A binder for the Campylobacter cell division protein ZapA faces a chemically mixed site. Leucine and phenylalanine side chains on the target's helices adjoin strands and loops where nonpolar groups lie among charges and backbone amides, so a partner must cover oily surface while accommodating polar neighbours. The partner here is a 74-residue minibinder that presents two helices. All structures and binding effects are model predictions, and experiments might show otherwise.

Target sequence: MTEIVLSITAKANKDYTVKLDDSFAEAFERDLERLLDGKKQFEVKDLLHAFMQKCHEYYEQETRINSLLGNIGSIAQSLDGKYKE

Starting binder: SSPAEEEAEEERLAAILVRLTVAQGRRLLPRLKSPAARRNFRALMEVVVEIKRDVLGDKEPELQRQLQELIRAA

Predicted starting complex, target first:
């Protein structure tokens, strides 16, 4: 388990501690650093912006994966046709 | 802008963030298949509950209930 501290400036500065499994914590911290531009203390508006940015990135990734699966399927059908002759 | 206006805007943005978190959490929860994934989900939702309480206080009681429901279901 890994402890992550979220330092958030709202009505008052406060640290929020979350304990996460080690592998997820690594990915979560990398995303936090990237999405928050390396800020060590951030506001609610920064979290909202990061959330929206992550949602957009997920949408783009999903679109790319679906396109690749379509390409793989087309290649597989082409190869199958060659060997059925 | 004034401190009161900044506080009101922050509360509005927090409510939006929590509402989106609930919506995404409801979609994600049925897809969490391992105990580790559910544990991580619950831990993050508990932080969101703390943030909501600190920023919104007694406002948005339905959002509070919805977050607690997600925690219980995980």
């Amino acid at each position: 388990m890994t402890e992550i501290v979220l330092s958030i400036t709202a009505k008052a500065n406060k640290d929020y501690t979350v304990k996460l499994d080690d592998s997820f914590a690594e990915a979560f911290e990398r995303d936090l650093e990237r999405l928050l531009d390396g800020k060590k203390q951030f506001e609610v508006k920064d979290l909202l912006h990061a959330f929206m940015q992550k949602c957009h990135e997920y949408y783009e990734q999903e679109t790319r994966i679906n396109s690749l699966l379509g390409n793989i399927g087309s290649i597989a059908q082409s190869l199958d046709g060659k060997y059925k002759e | 802008s004034s401190p009161a206006e900044e506080e009101a805007e922050e509360e509005r943005l927090a409510a939006i963030l929590v509402r989106l978190t609930v919506a995404q959490g409801r979609r994600l929860l049925p897809r969490l298949k391992s105990p580790a994934a559910r544990r991580n989900f619950r831990a993050l939702m508990e932080v969101v509950v703390e943030i909501k309480r600190d920023v919104l206080g007694d406002k948005e009681p339905e959002l509070q209930r919805q977050l607690q429901e997600l925690i219980r279901a995980a």

Every change is made in the binder. Each variant is built on and compared with the baseline, the best design up to that point.

## R39->P/D54->T

With R39->P/D54->T, the binder likely ranks below the baseline. Both positions lie in helix 2. Proline gives up the salt bridge to target D21, while threonine keeps the hydrogen bond to target Y16 but loses the salt bridge to target K14 and the packing against both. Either loss could be responsible, as could proline's strain on the helix.

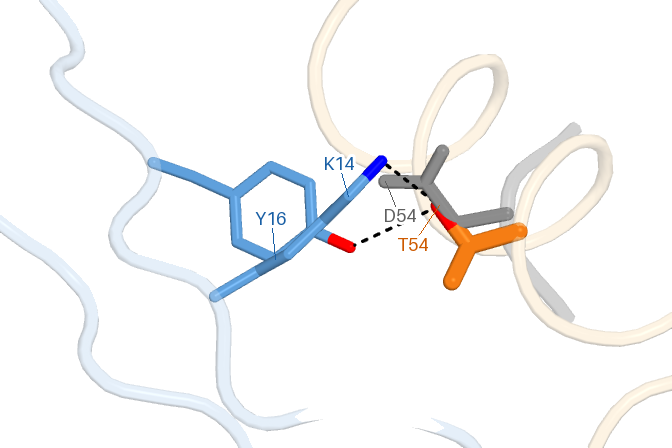
D54->T beside target K14 and Y16, with the old side chain gray, the new one orange and target residues blue. Each close-up shows one of several predicted models, with close polar atoms joined by dashes; some don't hold up in repeat predictions, and the text doesn't count them.

## A43->T

A43->T is expected to weaken binding. Alanine in helix 2 only grazes target V18, K19 and L20, whereas threonine rests against V18 and L20. The added contact brings no benefit, perhaps because there is little room beside this strand.

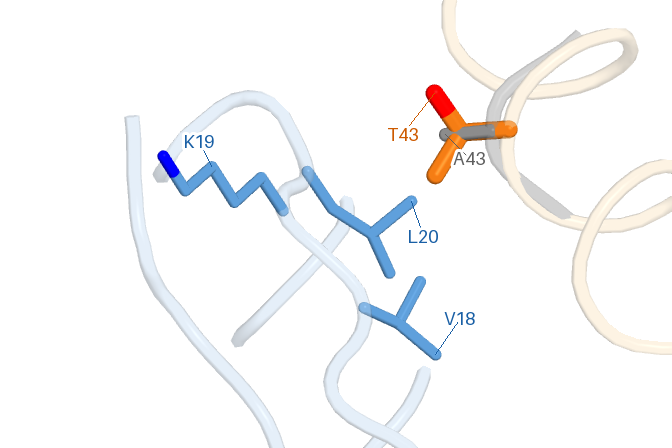
A43->T with target V18, K19 and L20.

## L44->I

If L44->I is made, predicted binding stays about level. This helix 2 leucine nestles among target L20, F24 and F28. Isoleucine no longer reaches F28, but its similar size and nonpolar character apparently suffice.

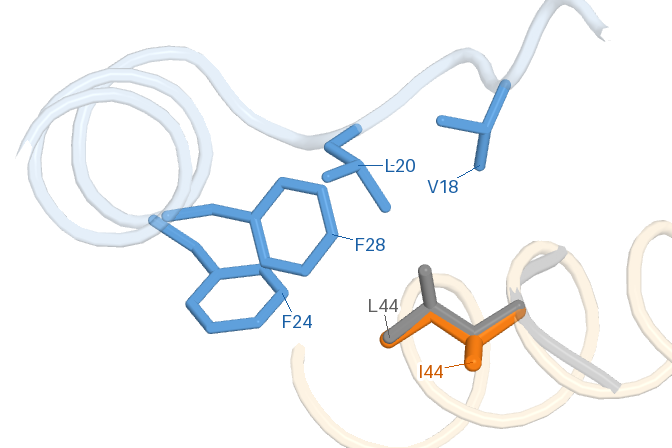
L44->I among target V18, L20, F24 and F28.

## L44->N

After L44->N, the binder shows a large loss in predicted affinity. Asparagine abandons target L20, F24 and F28, instead touching V18 and hydrogen bonding to the K19 backbone. Elsewhere, binder I16 leaves target L48 and binder R39 loses its salt bridge. A polar amide seems unable to hold the hydrophobic patch, and the pose shifts.

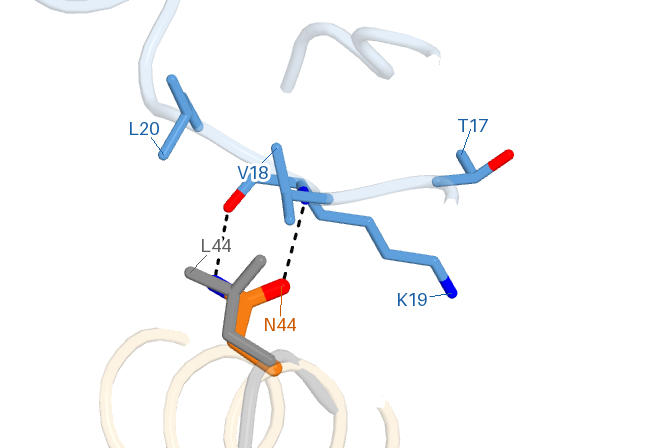
L44->N near target T17, V18, K19 and L20, with the old binder laid onto the new pose.

## A14->L/A43->G

The variant A14->L/A43->G gives roughly unchanged predicted affinity. Leucine in helix 1 turns a glancing contact with target V44 into real packing, while glycine merely brushes target V18, and binder V47 loses touch with target Y16. The changes may each be neutral or may cancel.

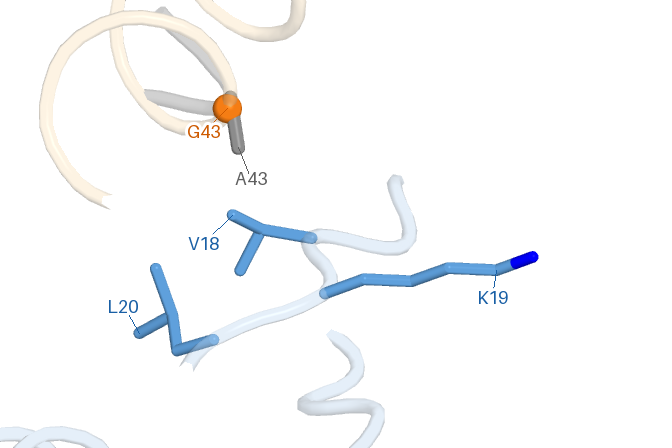
A43->G beside target V18, K19 and L20.

## A43->F

With A43->F, the binder likely falls below the baseline. The ring lies against target M1 and K19, leaving behind alanine's faint contacts with V18 and L20. Together with the threonine result, this suggests that added bulk fits poorly here.

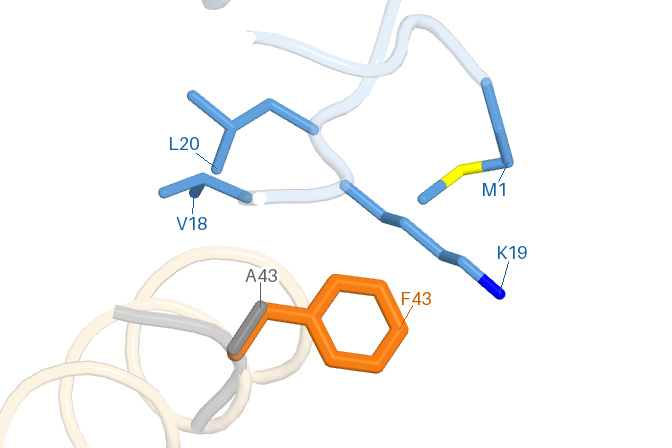
A43->F with target M1, V18, K19 and L20.

## A36->D

A36->D is expected to leave binding much as it is. In helix 2, an alanine that skims target D21 becomes a like charge close to it. Any repulsion may be offset by a new hydrogen bond from binder N40 to D21 and by binder R39 meeting target M1.

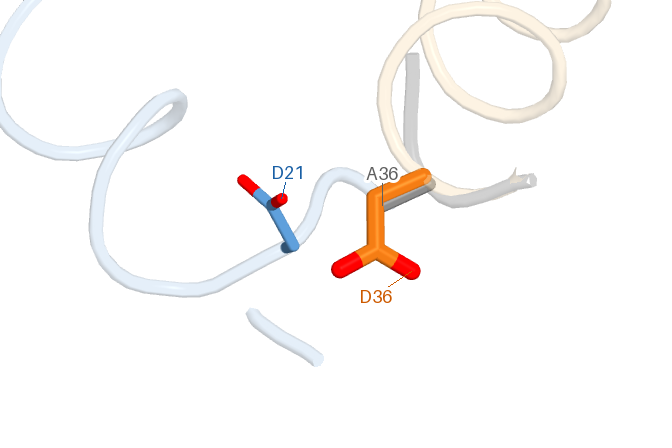
A36->D next to target D21.

## A36->K

If A36->K is made, predicted binding again holds steady. Lysine leans on target D21 without forming a salt bridge. Since neither charge shifts the outcome, position 36 appears peripheral.

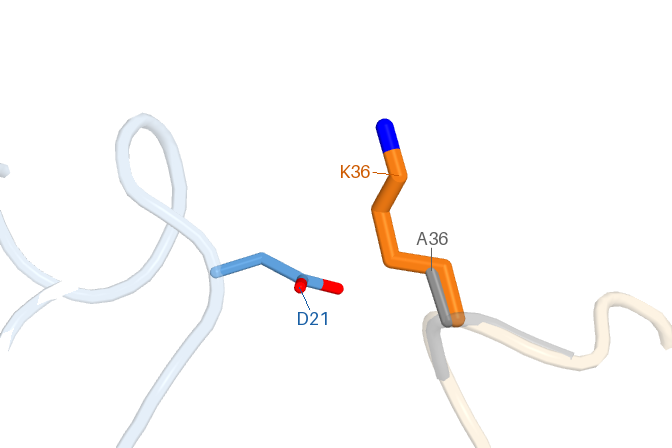
A36->K next to target D21.

## L17->E

After L17->E, predicted affinity drops far below the baseline. The helix 1 leucine sits against target L47, L48 and F51, and with glutamate the binder cannot be placed reliably. The probable cause is the cost of stripping water from a carboxylate on a surface that offers it no polar partner.

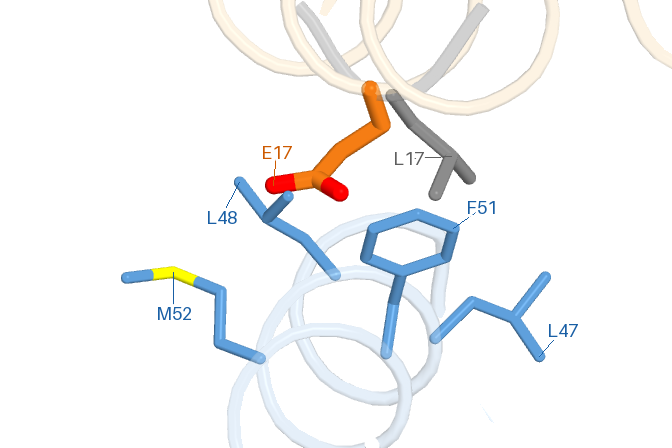
L17->E near target L47, L48, F51 and M52, with the variant laid onto the earlier design's pose.

## L28->Q/E50->L

The variant L28->Q/E50->L gives a gain in predicted affinity and becomes the baseline. Position 28 in helix 1 has no lasting target contact with either residue. Position 50 in helix 2 lies against target Y16 before and after, and leucine plausibly suits that ring better than a carboxylate does. The gain comes despite binder Q24 slipping off target F51, and cannot be assigned to either change alone.

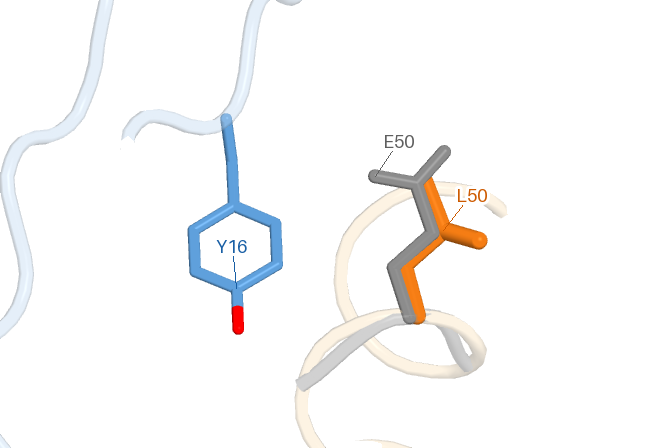
E50->L against target Y16.

## T21->I

With T21->I, the binder likely ranks above the baseline, and the change is carried forward. Threonine in helix 1 scarcely reaches target F51, whereas isoleucine settles against the ring, presumably burying more nonpolar surface. Binder Q24 also returns to F51, and binder E10 gains a hydrogen bond to the target K11 backbone.

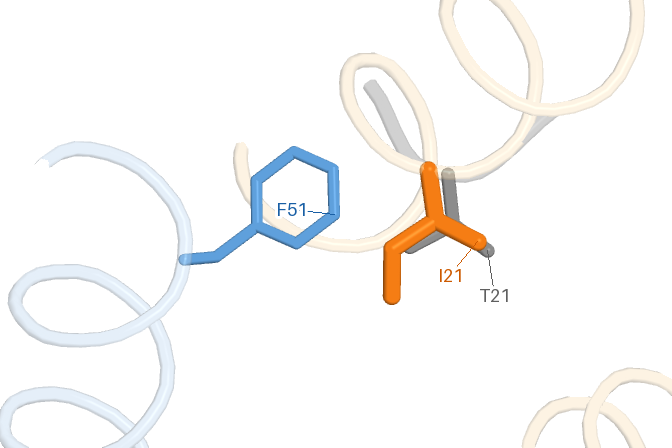
T21->I against target F51.

## L13->Y/A43->I

L13->Y/A43->I is expected to weaken binding. Tyrosine in helix 1 retains leucine's contacts with target K45 and L48. Isoleucine presses on target L20, while binder N40 loses its packing and backbone hydrogen bond with target D21. Crowding at position 43 would fit the earlier variants, although tyrosine may contribute.

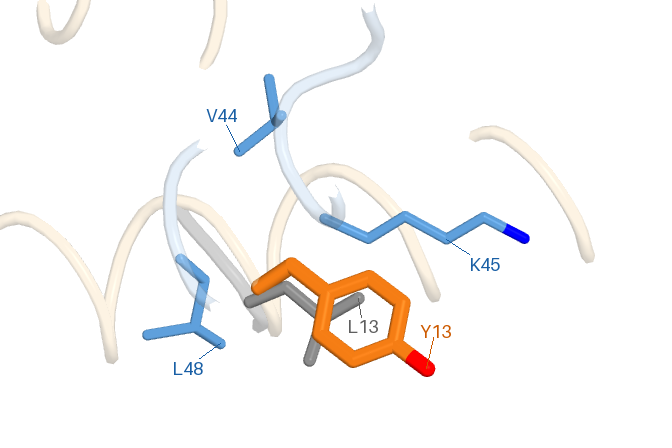
L13->Y with target V44, K45 and L48.

## L44->Y

If L44->Y is made, predicted binding goes down. Leucine's packing with target L20, F24 and F28 gives way to faint contact with V18 and F24, and binder L13 parts from target L48. The hydroxyl-bearing ring is probably too large or too polar for a space that accepts leucine and isoleucine.

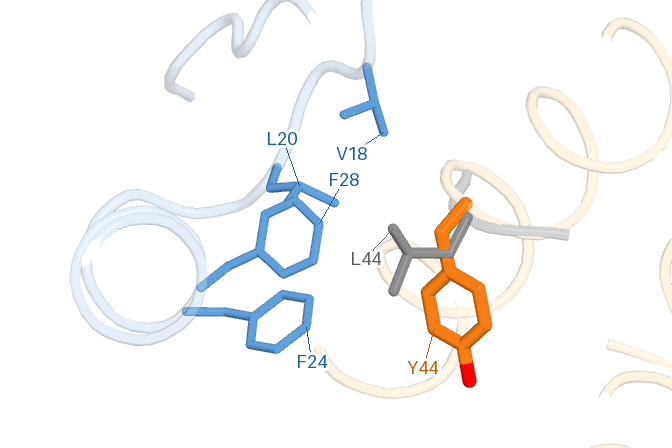
L44->Y among target V18, L20, F24 and F28.

## Q28->F/N40->M

After Q28->F/N40->M, the binder shows a loss in predicted affinity. Phenylalanine, like glutamine in the current baseline, only skims target Y58. Methionine in helix 2 preserves contact with target L20, D21 and F24 but cannot make asparagine's hydrogen bond to the D21 backbone. That loss may outweigh a new salt bridge from binder R27 to target E62, though the two changes are not separated.

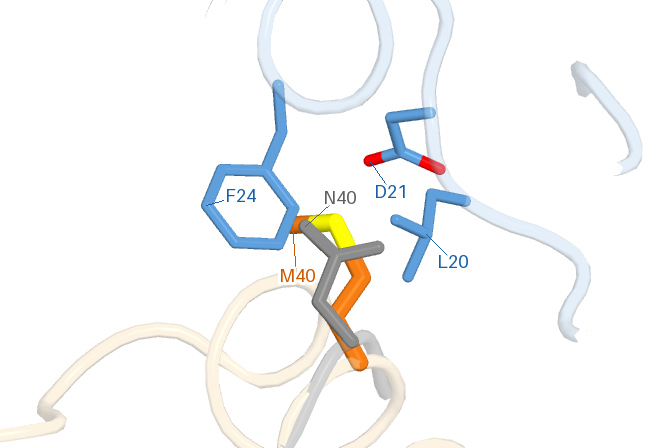
N40->M with target L20, D21 and F24.

## L13->G

The variant L13->G gives lower predicted affinity. Leucine covers target K45 and L48, while glycine hardly meets V44 and L48. Removing the side chain likely costs hydrophobic contact and may also loosen helix 1.

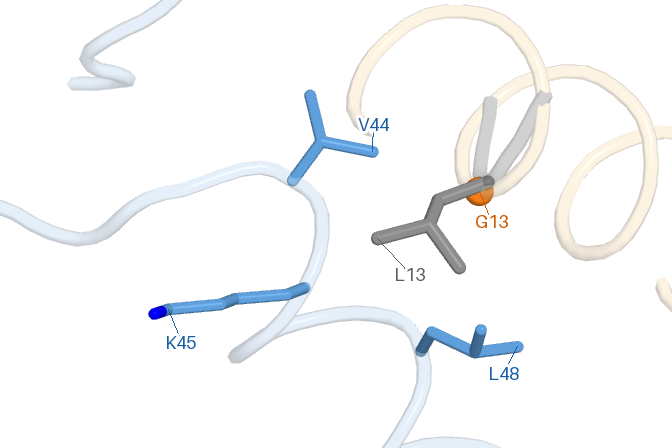
L13->G beside target V44, K45 and L48.

## Q28->E/P35->E

With Q28->E/P35->E, the binder likely ranks alongside the baseline, which is retained. Position 28 loses its slight contact with target Y58, and position 35 in helix 2 stays clear of the target throughout. Both glutamates presumably remain in water, where charge costs little.

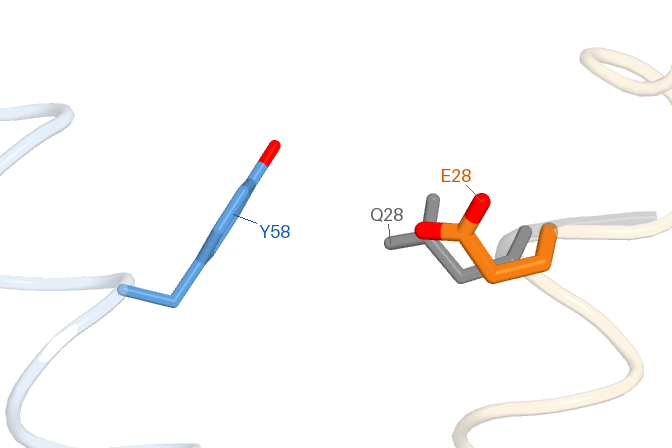
Q28->E near target Y58.

## E10->I

E10->I is expected to improve binding and joins the baseline. Glutamate in helix 1 touches target A10 and V44 and hydrogen bonds to the K11 backbone. Isoleucine keeps only A10, and binder L13 loses target L48. These contacts do not explain the gain, although removing a charge from nonpolar surroundings might.

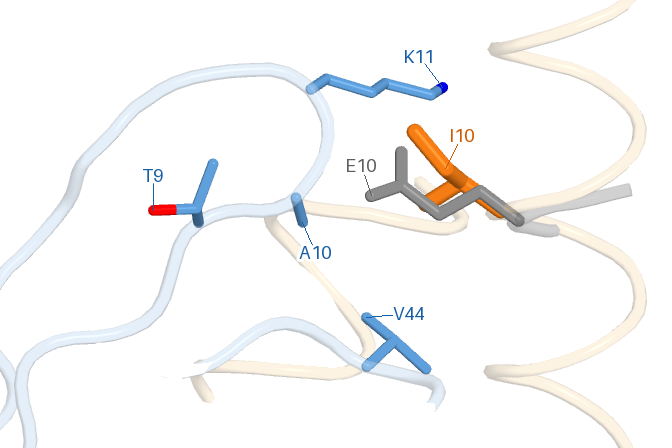
E10->I with target T9, A10, K11 and V44.

## N40->L

If N40->L is made, predicted binding falls sharply. Leucine still meets target L20 and F24 but loses D21, including the backbone hydrogen bond, and binder L44 separates from target L20. This single change suggests that the amide anchors helix 2 in a way a similarly sized hydrocarbon cannot, consistent with the methionine variant.

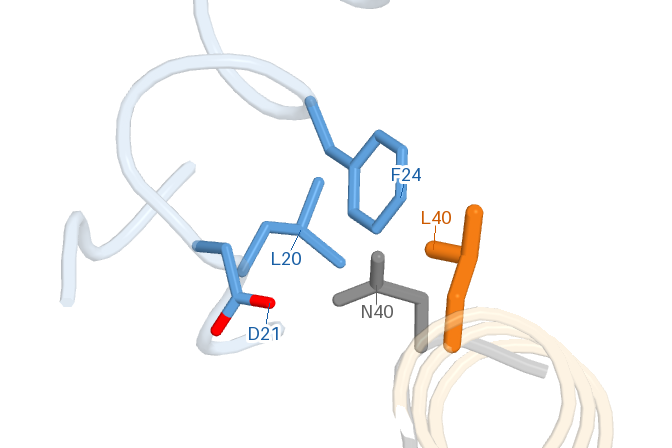
N40->L with target L20, D21 and F24.

## What the target asks of a binder

The best design carries E10->I/T21->I/L28->Q/E50->L. It is predicted to bind far better than the starting binder, and its interface is modelled with confidence.

Final binder: SSPAEEEAEIERLAAILVRLIVAQGRRQLPRLKSPAARRNFRALMEVVVLIKRDVLGDKEPELQRQLQELIRAA

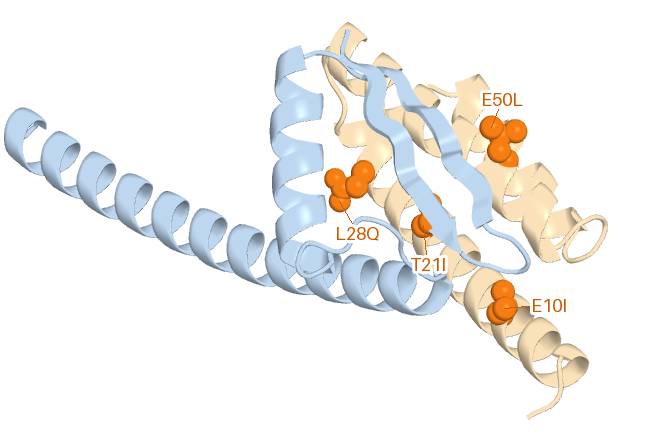
The final complex, with the target pale blue, the binder pale orange and side chains that differ from the start as orange spheres.

On helix 1, the predictions favor nonpolar side chains: leucine at 17 against target L47, L48 and F51, isoleucine at 21 against F51, and isoleucine at 10 beside A10. Position 13 does better with leucine than with glycine. On helix 2, they favor leucine or isoleucine at 44 against target L20 and F24, and a small residue at 43. Leucine at 50, against target Y16, is supported only as part of a paired change.

The predictions also favor keeping particular polar groups, above all binder N40 with its hydrogen bond to the target D21 backbone. The salt bridges from binder R39 to target D21 and binder D54 to target K14 appear worth preserving, though they were only removed together. Binder positions 28, 35 and 36 tolerate charge, without evident benefit. The choices to avoid are a buried charge at 17, a polar or bulky residue at 44, added bulk at 43 and a hydrophobic replacement for N40.